The target is an archaeal rubredoxin-like domain-containing protein.

Target sequence: MPLKIPESMDTCLYFTNRSVGEGQVMAWVYRKPCPQCKKATMGKPVVKGKVKSRATEYVCPVCGYTEQKTEHEESLNLEAQYTCPECGKQGESSAPYKRKKYKGVLSFVVECVHCQALIPVTKKLKKIKYTKKN

Starting minibinder sequence: QNLKDALEQLKDDYYDDLDEYKKKASKKKYKKYKKLRKKIYKLKIKIARKIFKNNPNMAFYQLFYILDYYSDKLEIIFEILFKKIQ

The predicted pose of the binder on its target:
Amino acid sequence: MPLKIPESMDTCLYFTNRSVGEGQVMAWVYRKPCPQCKKATMGKPVVKGKVKSRATEYVCPVCGYTEQKTEHEESLNLEAQYTCPECGKQGESSAPYKRKKYKGVLSFVVECVHCQALIPVTKKLKKIKYTKKN
Amino acid sequence: QNLKDALEQLKDDYYDDLDEYKKKASKKKYKKYKKLRKKIYKLKIKIARKIFKNNPNMAFYQLFYILDYYSDKLEIIFEILFKKIQ
């Protein structure tokens, strides 16, 4: 079965849809269900209706179960649907939501299932020569 | 709703980038970096609001494509400007 593309950001911690060289990548990370109560997904703390973006933890809004930010994020998978910039073929891949070194910079990447090229998916590496910008 | 999530992601990206740069830069360089990053961040917020308000029936993945397109252009501008103030 092909990967399920999110219908909205409500279910995602992360989403991007961008050109990469002559290809493109759409990538996302689903929110994880609370392992303790399973009644909600884990998210950053909300205080007085505002999300605390700088929090170092994720919490369940129903039962209060808490995980440290790095441990939570590295337990997640990044899923991607792409047109590979190297071979031009369409594919779907997943990878741990954990940074890897790519062309000298830490980035999120997925591997093309056809040619094994690394496809960058990161907010910090938009300046990599591999991708072209106008 | 999608706008709220897009703004939250932009905010997370902004702070994550600042925290990472702080680890490797002097306090003086970090101050200059943060100042310019804040201006770029505010522009990204304005662009997101305009894109989502002007296209209420567009699928969110198309809205993110447009947002990410302009975000990439702003990153190029940041690199040019930050290089000049060093």
């Amino acid at each position: 079965m092909p990967l399920k593309i999110p219908e909205s950001m409500d279910t995602c911690l992360y989403f991007t849809n961008r050109s990469v060289g002559e290809g493109q990548v759409m990538a996302w990370v689903y929110r994880k269900p609370c392992p303790q109560c399973k009644k909600a997904t884990m998210g950053k703390p909300v205080v007085k209706g505002k999300v605390k973006s700088r929090a170092t933890e994720y919490v369940c809004p129903v039962c209060g179960y808490t995980e440290q930010k790095t441990e939570h994020e590295e337990s997640l998978n990044l899923e991607a649907q792409y047109t590979c910039p190297e071979c031009g073929k369409q594919g779907e891949s997943s990878a741990p939501y954990k940074r890897k070194k790519y062309k000298g910079v830490l980035s999120f990447v997925v591997e093309c299932v056809h040619c094994q090229a690394l496809i960058p998916v990161t907010k910090k590496l938009k300046k990599i020569k591999y991708t072209k910008k106008n | 709703q999608n706008l709220k999530d897009a703004l939250e992601q932009l905010k997370d990206d902004y702070y994550d980038d600042l925290d990472e740069y702080k680890k490797k830069a002097s306090k003086k360089k970090y101050k200059k970096y943060k100042k310019l990053r804040k201006k770029i961040y505010k522009l990204k917020i304005k662009i997101a609001r305009k894109i989502f308000k002007n296209n209420p029936n567009m699928a969110f993945y198309q809205l993110f494509y447009i947002l990410d397109y302009y975000s990439d252009k702003l990153e190029i501008i940041f690199e040019i400007l930050f290089k000049k103030i060093q």

None of these binders has been made or tested, so every structure and every effect on binding is a prediction.

Is complex formation with the target favoured or disfavoured by the binder mutation Y15F?

Prediction: Neither; formation is about the same, and the starting design remains the current lead. Position 15, in the binder's first helix, rests against target R54 with either ring, so the tyrosine hydroxyl seems dispensable. Binder D16 loses its salt bridge to target K123 at no evident cost.

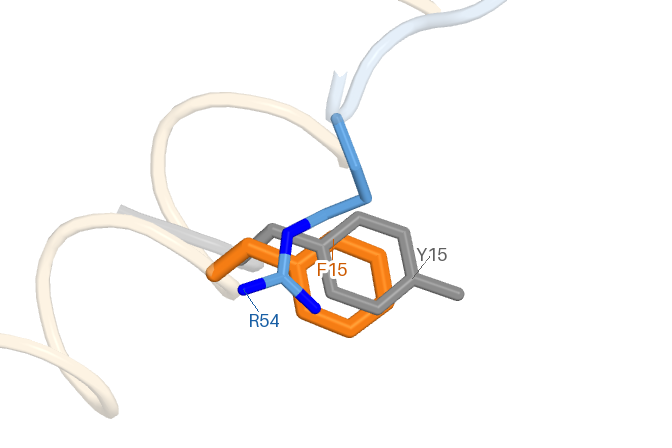
Y15F is shown with the old side chain in gray, the new one in orange and target R54 in blue. Dashes in these pictures mark polar contacts in a single prediction; the text counts only contacts that most of the models share.

Does D72P undermine what the current lead already does well against the target?

Prediction: Yes, severely. D72, in the binder's third helix, forms a salt bridge with target R18, whereas the proline cannot be placed reliably. Proline removes the charge and lacks the backbone NH that a helix needs for hydrogen bonding, so it may distort this segment.

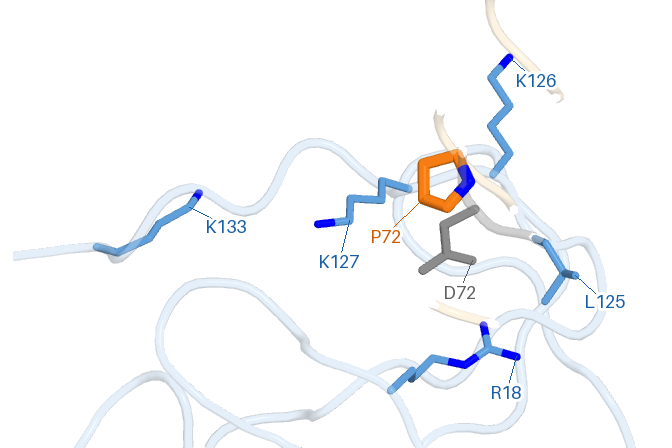
D72P is shown with target R18, L125, K126 and K127.

Up, down or flat: how does D5Y+D72L affect binding?

Prediction: Up, and this candidate becomes the current lead. In the first helix, Y5 keeps the contact with target M9 and lies against target D10, where the aspartate had put two negative charges close together. L72 trades the salt bridge to target R18 for packing against target L125 and K126. Less repulsion and more nonpolar contact may both help, but this comparison cannot separate them.

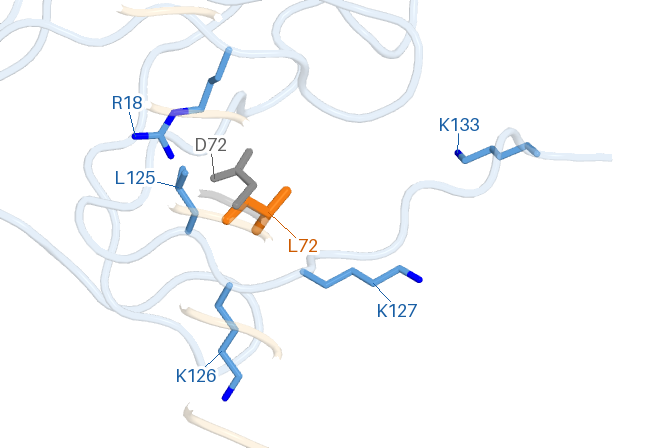
D72L is shown with target R18, L125, K126 and K127.

Does F64Y+L72R favour or disfavour formation of the complex?

Prediction: Formation is disfavoured. In the third helix, Y64 meets target M9 and F15 as the phenylalanine did. R72 leaves target L125 and K126 to hydrogen-bond with target S19 and lean on K127. Binder D68 gains a salt bridge to target R18, but binder Y65 and D68 lose their hydrogen bonds to target S19 and T16, respectively. Arginine may be disturbing its neighbours, though the new hydroxyl at 64 could also be responsible.

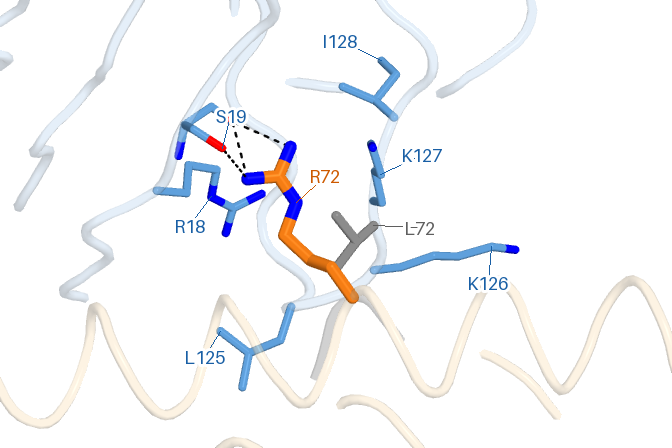
L72R is shown with target R18, S19, L125, K126 and K127.

Does L72D undercut the strengths of the current lead?

Prediction: Yes, it undercuts them, so leucine stays. The restored aspartate only grazes target L125 and K126 and does not recover its original salt bridge. Because binder Y5 is retained, this candidate isolates a benefit of L72, probably the fit of a nonpolar side chain against a leucine and the hydrocarbon stem of a lysine.

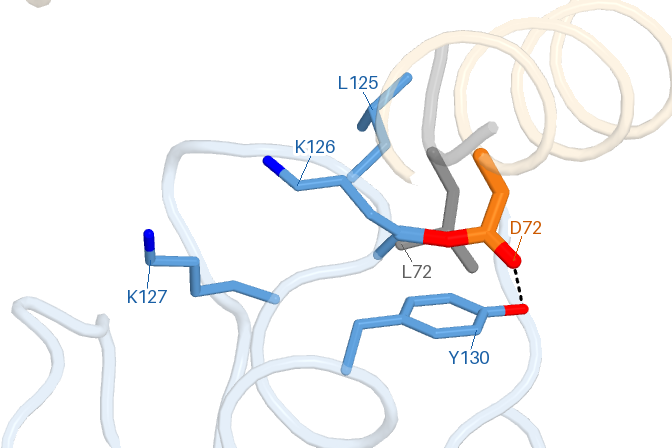
L72D is shown with target L125, K126, K127 and Y130.

Does binding go up, go down or stay flat with Y65S?

Prediction: Down, by a large margin. Y65, in the third helix, lies across target N17 and R18 and hydrogen-bonds to target S19. Serine keeps only the N17 contact. It too has a hydroxyl, but is apparently too short to cover this stretch of strand.

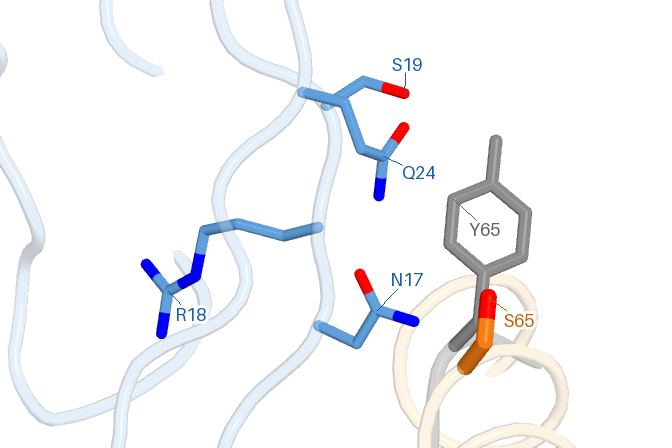
Y65S is shown with target N17, R18, S19 and Q24.

Is complex formation favoured or disfavoured by E20F?

Prediction: Disfavoured. E20, in the first helix, pairs with the positive charge of target R99, while phenylalanine finds no lasting partner. Along the same helix, binder K11 and D12 let go of target S53, and binder D16 loses its salt bridge to target K69. The charge pair may help hold this helix in position.

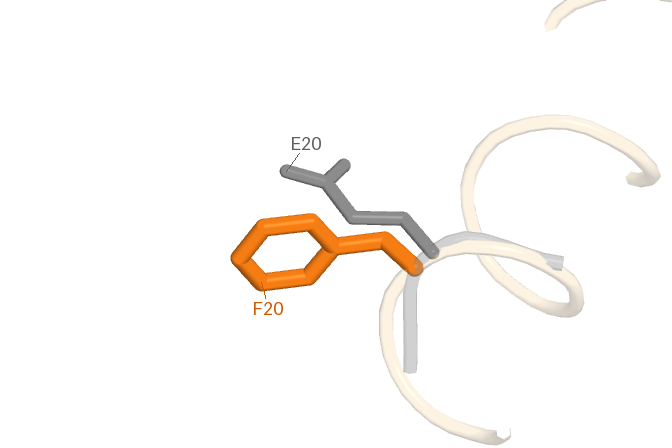
E20F is shown with the old binder overlaid on the new pose and no target residue near enough to draw.

Does Q9L+D12P undermine what the current lead does well?

Prediction: Yes, it undermines it. Binder Q9 sits against target Y14 and hydrogen-bonds to the backbone of target F15, while binder D12 bonds to target S53. Both replacements make only glancing contact, and binder N2 also loses its bond to the backbone of target M9. Leucine's side chain cannot hydrogen-bond and proline may bend the first helix, so either could be at fault.

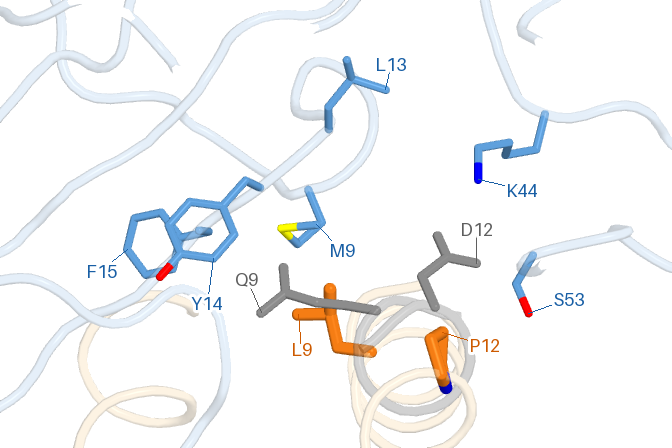
Q9L+D12P is shown with target M9, L13, Y14, F15 and S53.

Up, down or flat: what does D68P do to binding?

Prediction: Down. D68, in the third helix, hydrogen-bonds to target T16 and the backbone of target N17. Proline touches target R18 and L125 but makes neither bond, and may strain the helix. New contacts elsewhere, including a salt bridge from binder D12 to target R54, apparently fail to compensate.

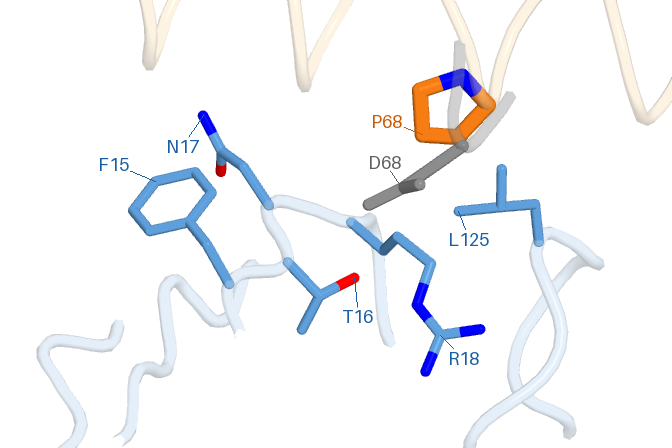
D68P is shown with target T16, N17, R18 and L125.

Is the complex favoured or disfavoured by D12N+D19E?

Prediction: Disfavoured. Binder position 12 shifts its hydrogen bonding from target S53 to R54, and the longer E19 keeps the salt bridge to that same arginine. Binder D16 also turns to target R54, abandoning K69, and binder K11 leaves target S53. This regrouping may seat the first helix less well, but the pair alone does not reveal which mutation is responsible.

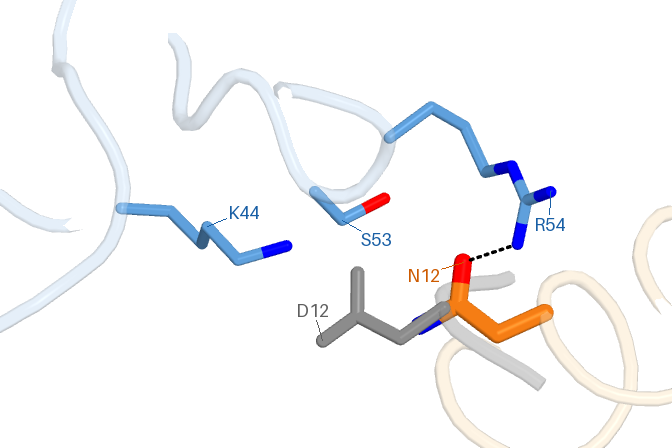
D12N is shown with target K44, S53 and R54.

Does Y61V undermine the current lead's hold on the target?

Prediction: Yes, it does. In the third helix, valine retains the tyrosine's contacts with target F15 and M26 and its backbone hydrogen bond to target N17, although binder D12 loses its bond to target S53. The local contacts do not explain the result; a small, branched side chain may simply cover this nonpolar patch less fully.

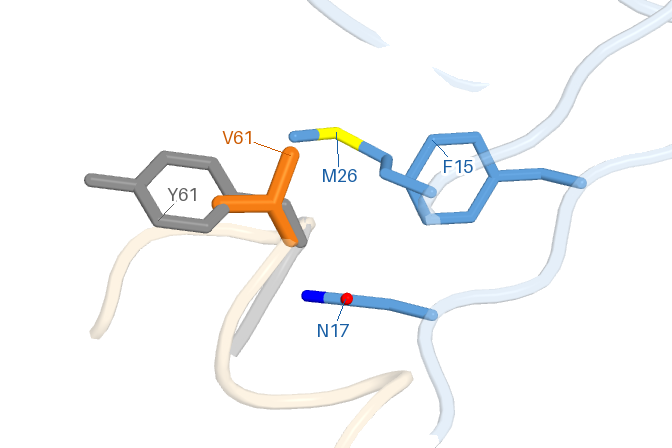
Y61V is shown with target F15, N17 and M26.

Up, down or flat: how does D12N alone affect binding?

Prediction: Up, and N12 joins Y5 and L72 in the current lead. Asparagine keeps the hydrogen bond to target S53, and binder Y15 now rests on that serine too. A neutral amide seems to suit this uncharged partner. The result also suggests that the earlier pair suffered from D19E, either by itself or in combination with N12.

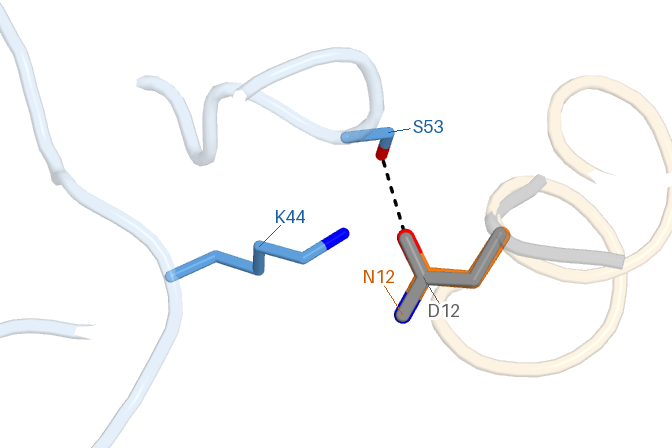
D12N is shown with target K44 and S53.

Does Y15E+E79D favour or disfavour complex formation?

Prediction: Formation is strongly disfavoured. E15 still touches target R54 and hydrogen-bonds to target S53, but no ring now lies across them. In the third helix, shortening E79 to aspartate breaks a salt bridge with target K126. Binder K11 and F60 also lose contact with target S53 and M9, respectively. The missing ring, the shorter reach or both could account for the drop.

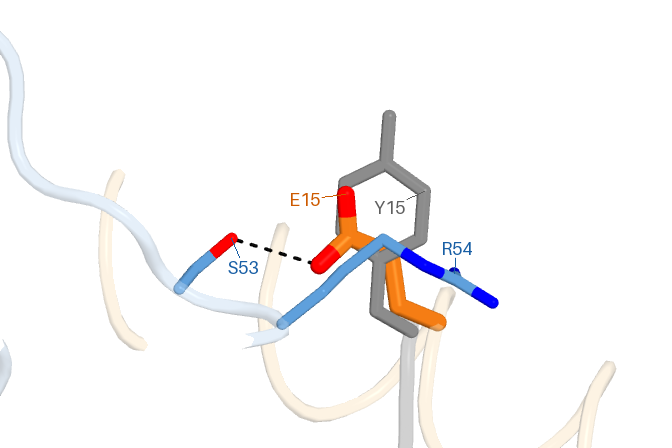
Y15E is shown with target S53 and R54.

Does E20I undermine what the current lead already achieves?

Prediction: Yes, it sets it back. The salt bridge to target R99 disappears, and isoleucine makes no consistent contact in its place. Aromatic and aliphatic replacements both fall short here, which points to the negative charge as the useful feature.

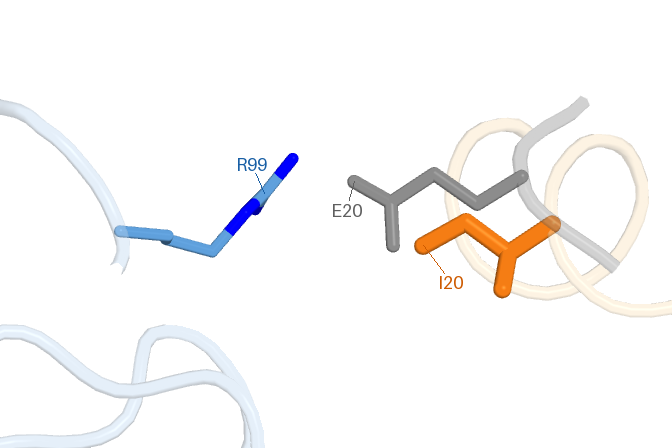
E20I is shown with target R99.

Is binding up, down or flat with N2Y?

Prediction: Down. At the start of the first helix, N2 hydrogen-bonds to the backbone of target M9, whereas tyrosine merely leans on that residue. Binder Y15 and S71 also lose contact with target S53 and L125, respectively. Added bulk seems a poor substitute for a well-placed amide.

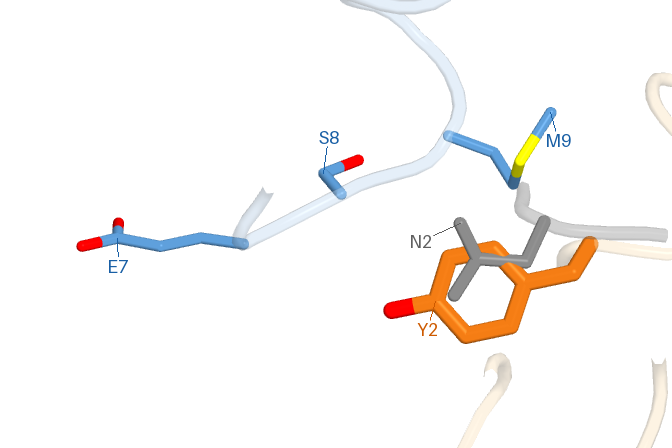
N2Y is shown with target E7, S8 and M9.

Is formation of the complex favoured or disfavoured by E8D?

Prediction: Disfavoured. E8, in the first helix, rests against target V51, which aspartate scarcely reaches, and binder Y15 slips off target S53. Since the charge is unchanged, side-chain length is the likely explanation.

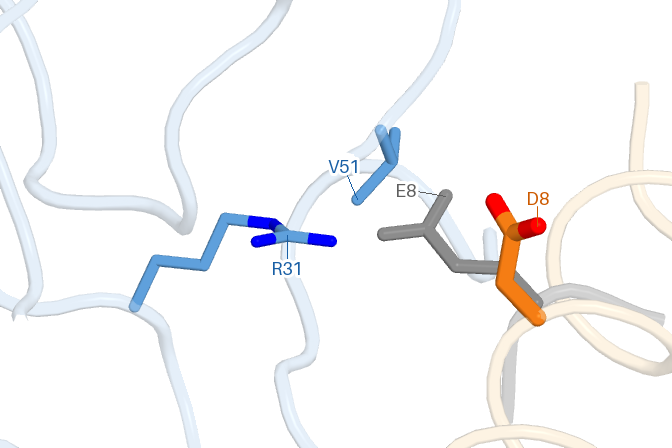
E8D is shown with target R31 and V51.

Does Y65F undermine the strengths of the current lead?

Prediction: No, it keeps pace, and the current lead retains Y65. Phenylalanine gives up the hydrogen bond to target S19 but still covers target N17 and R18. Set beside the large loss with serine, this suggests that the ring matters much more than the hydroxyl.

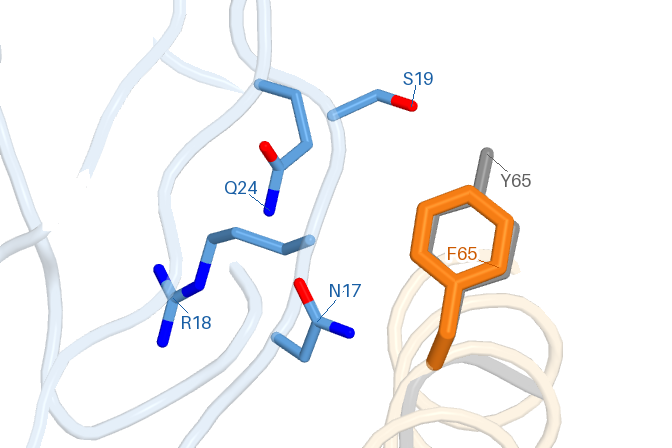
Y65F is shown with target N17, R18, S19 and Q24.

Up, down or flat: how does F64I affect binding?

Prediction: Up, and I64 is carried into the current lead. Isoleucine preserves the contacts with target M9 and F15 and adds target T16, against which binder D68 no longer packs. Binder A6 also comes to touch target M9. A smaller side chain that is still nonpolar may let both helices settle more snugly around this patch.

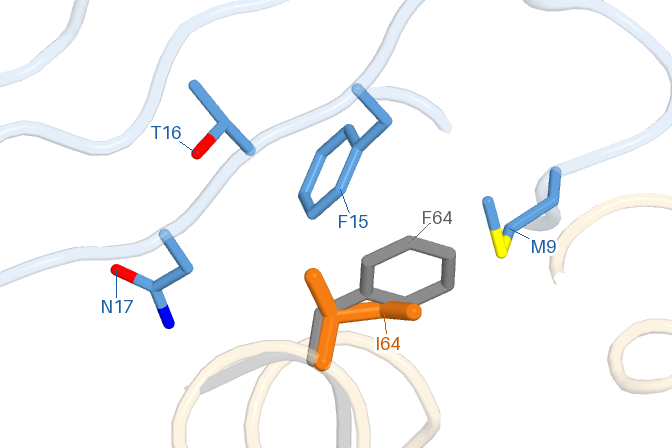
F64I is shown with target M9, F15, T16 and N17.

Is complex formation favoured or disfavoured by E75L?

Prediction: Strongly disfavoured. E75, in the third helix, lies against target L125, while leucine only brushes it. That modest change does not explain so large a loss. Glutamate's charge may suit the lysine-rich target loop around L125, even without a direct salt bridge.

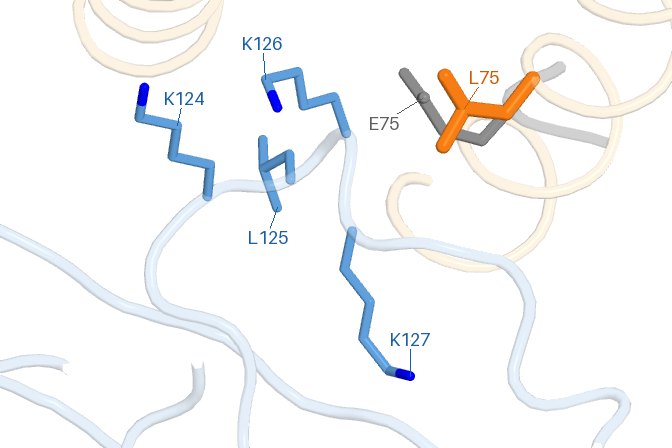
E75L is shown with target K124, L125, K126 and K127.

The best design overall carries D5Y+D12N+F64I+D72L and is predicted to bind far better than the starting design.

Final sequence: QNLKYALEQLKNDYYDDLDEYKKKASKKKYKKYKKLRKKIYKLKIKIARKIFKNNPNMAFYQLIYILDYYSLKLEIIFEILFKKIQ

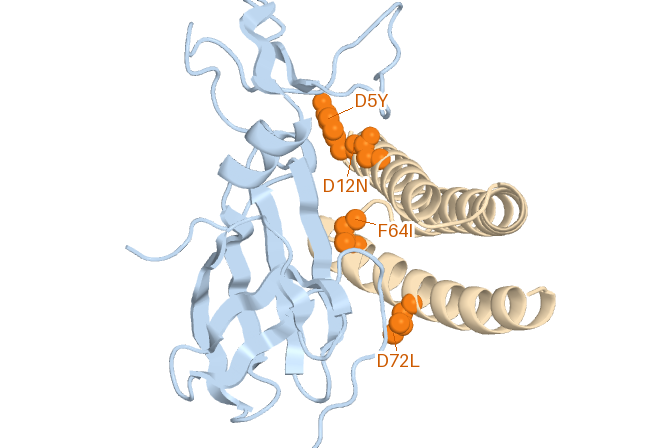
The whole final complex is shown with the target in pale blue, the binder in pale orange and the side chains that differ from the start as orange spheres.

The predictions favour a binder whose third helix supplies most of the nonpolar packing. Binder F60, Y61 and I64 surround target F15, with tyrosine preferred to valine at 61 and isoleucine to phenylalanine at 64. Position 65 calls for an aromatic ring over target N17 and R18, and position 68 for an aspartate that bonds to target T16 and N17. Beside target L125, the binder does best with leucine at 72 but glutamate at 75.

On the first helix, the predictions favour mostly polar side chains: amides at 2, 9 and 12 for the target's backbone and S53, the reach of glutamate at 8, and an acid at 20 for target R99. Binder D13, D16, D17 and D19 meet further lysines and arginines on the target. Either tyrosine or phenylalanine serves at 15, and tyrosine at 5 fits beside target M9 and D10, although its own contribution is not isolated. The changes to avoid, by these predictions, are prolines in the contacting helices, shorter side chains at 8, 61 or 65, and bulky or nonpolar replacements for binder N2, E20 and E75.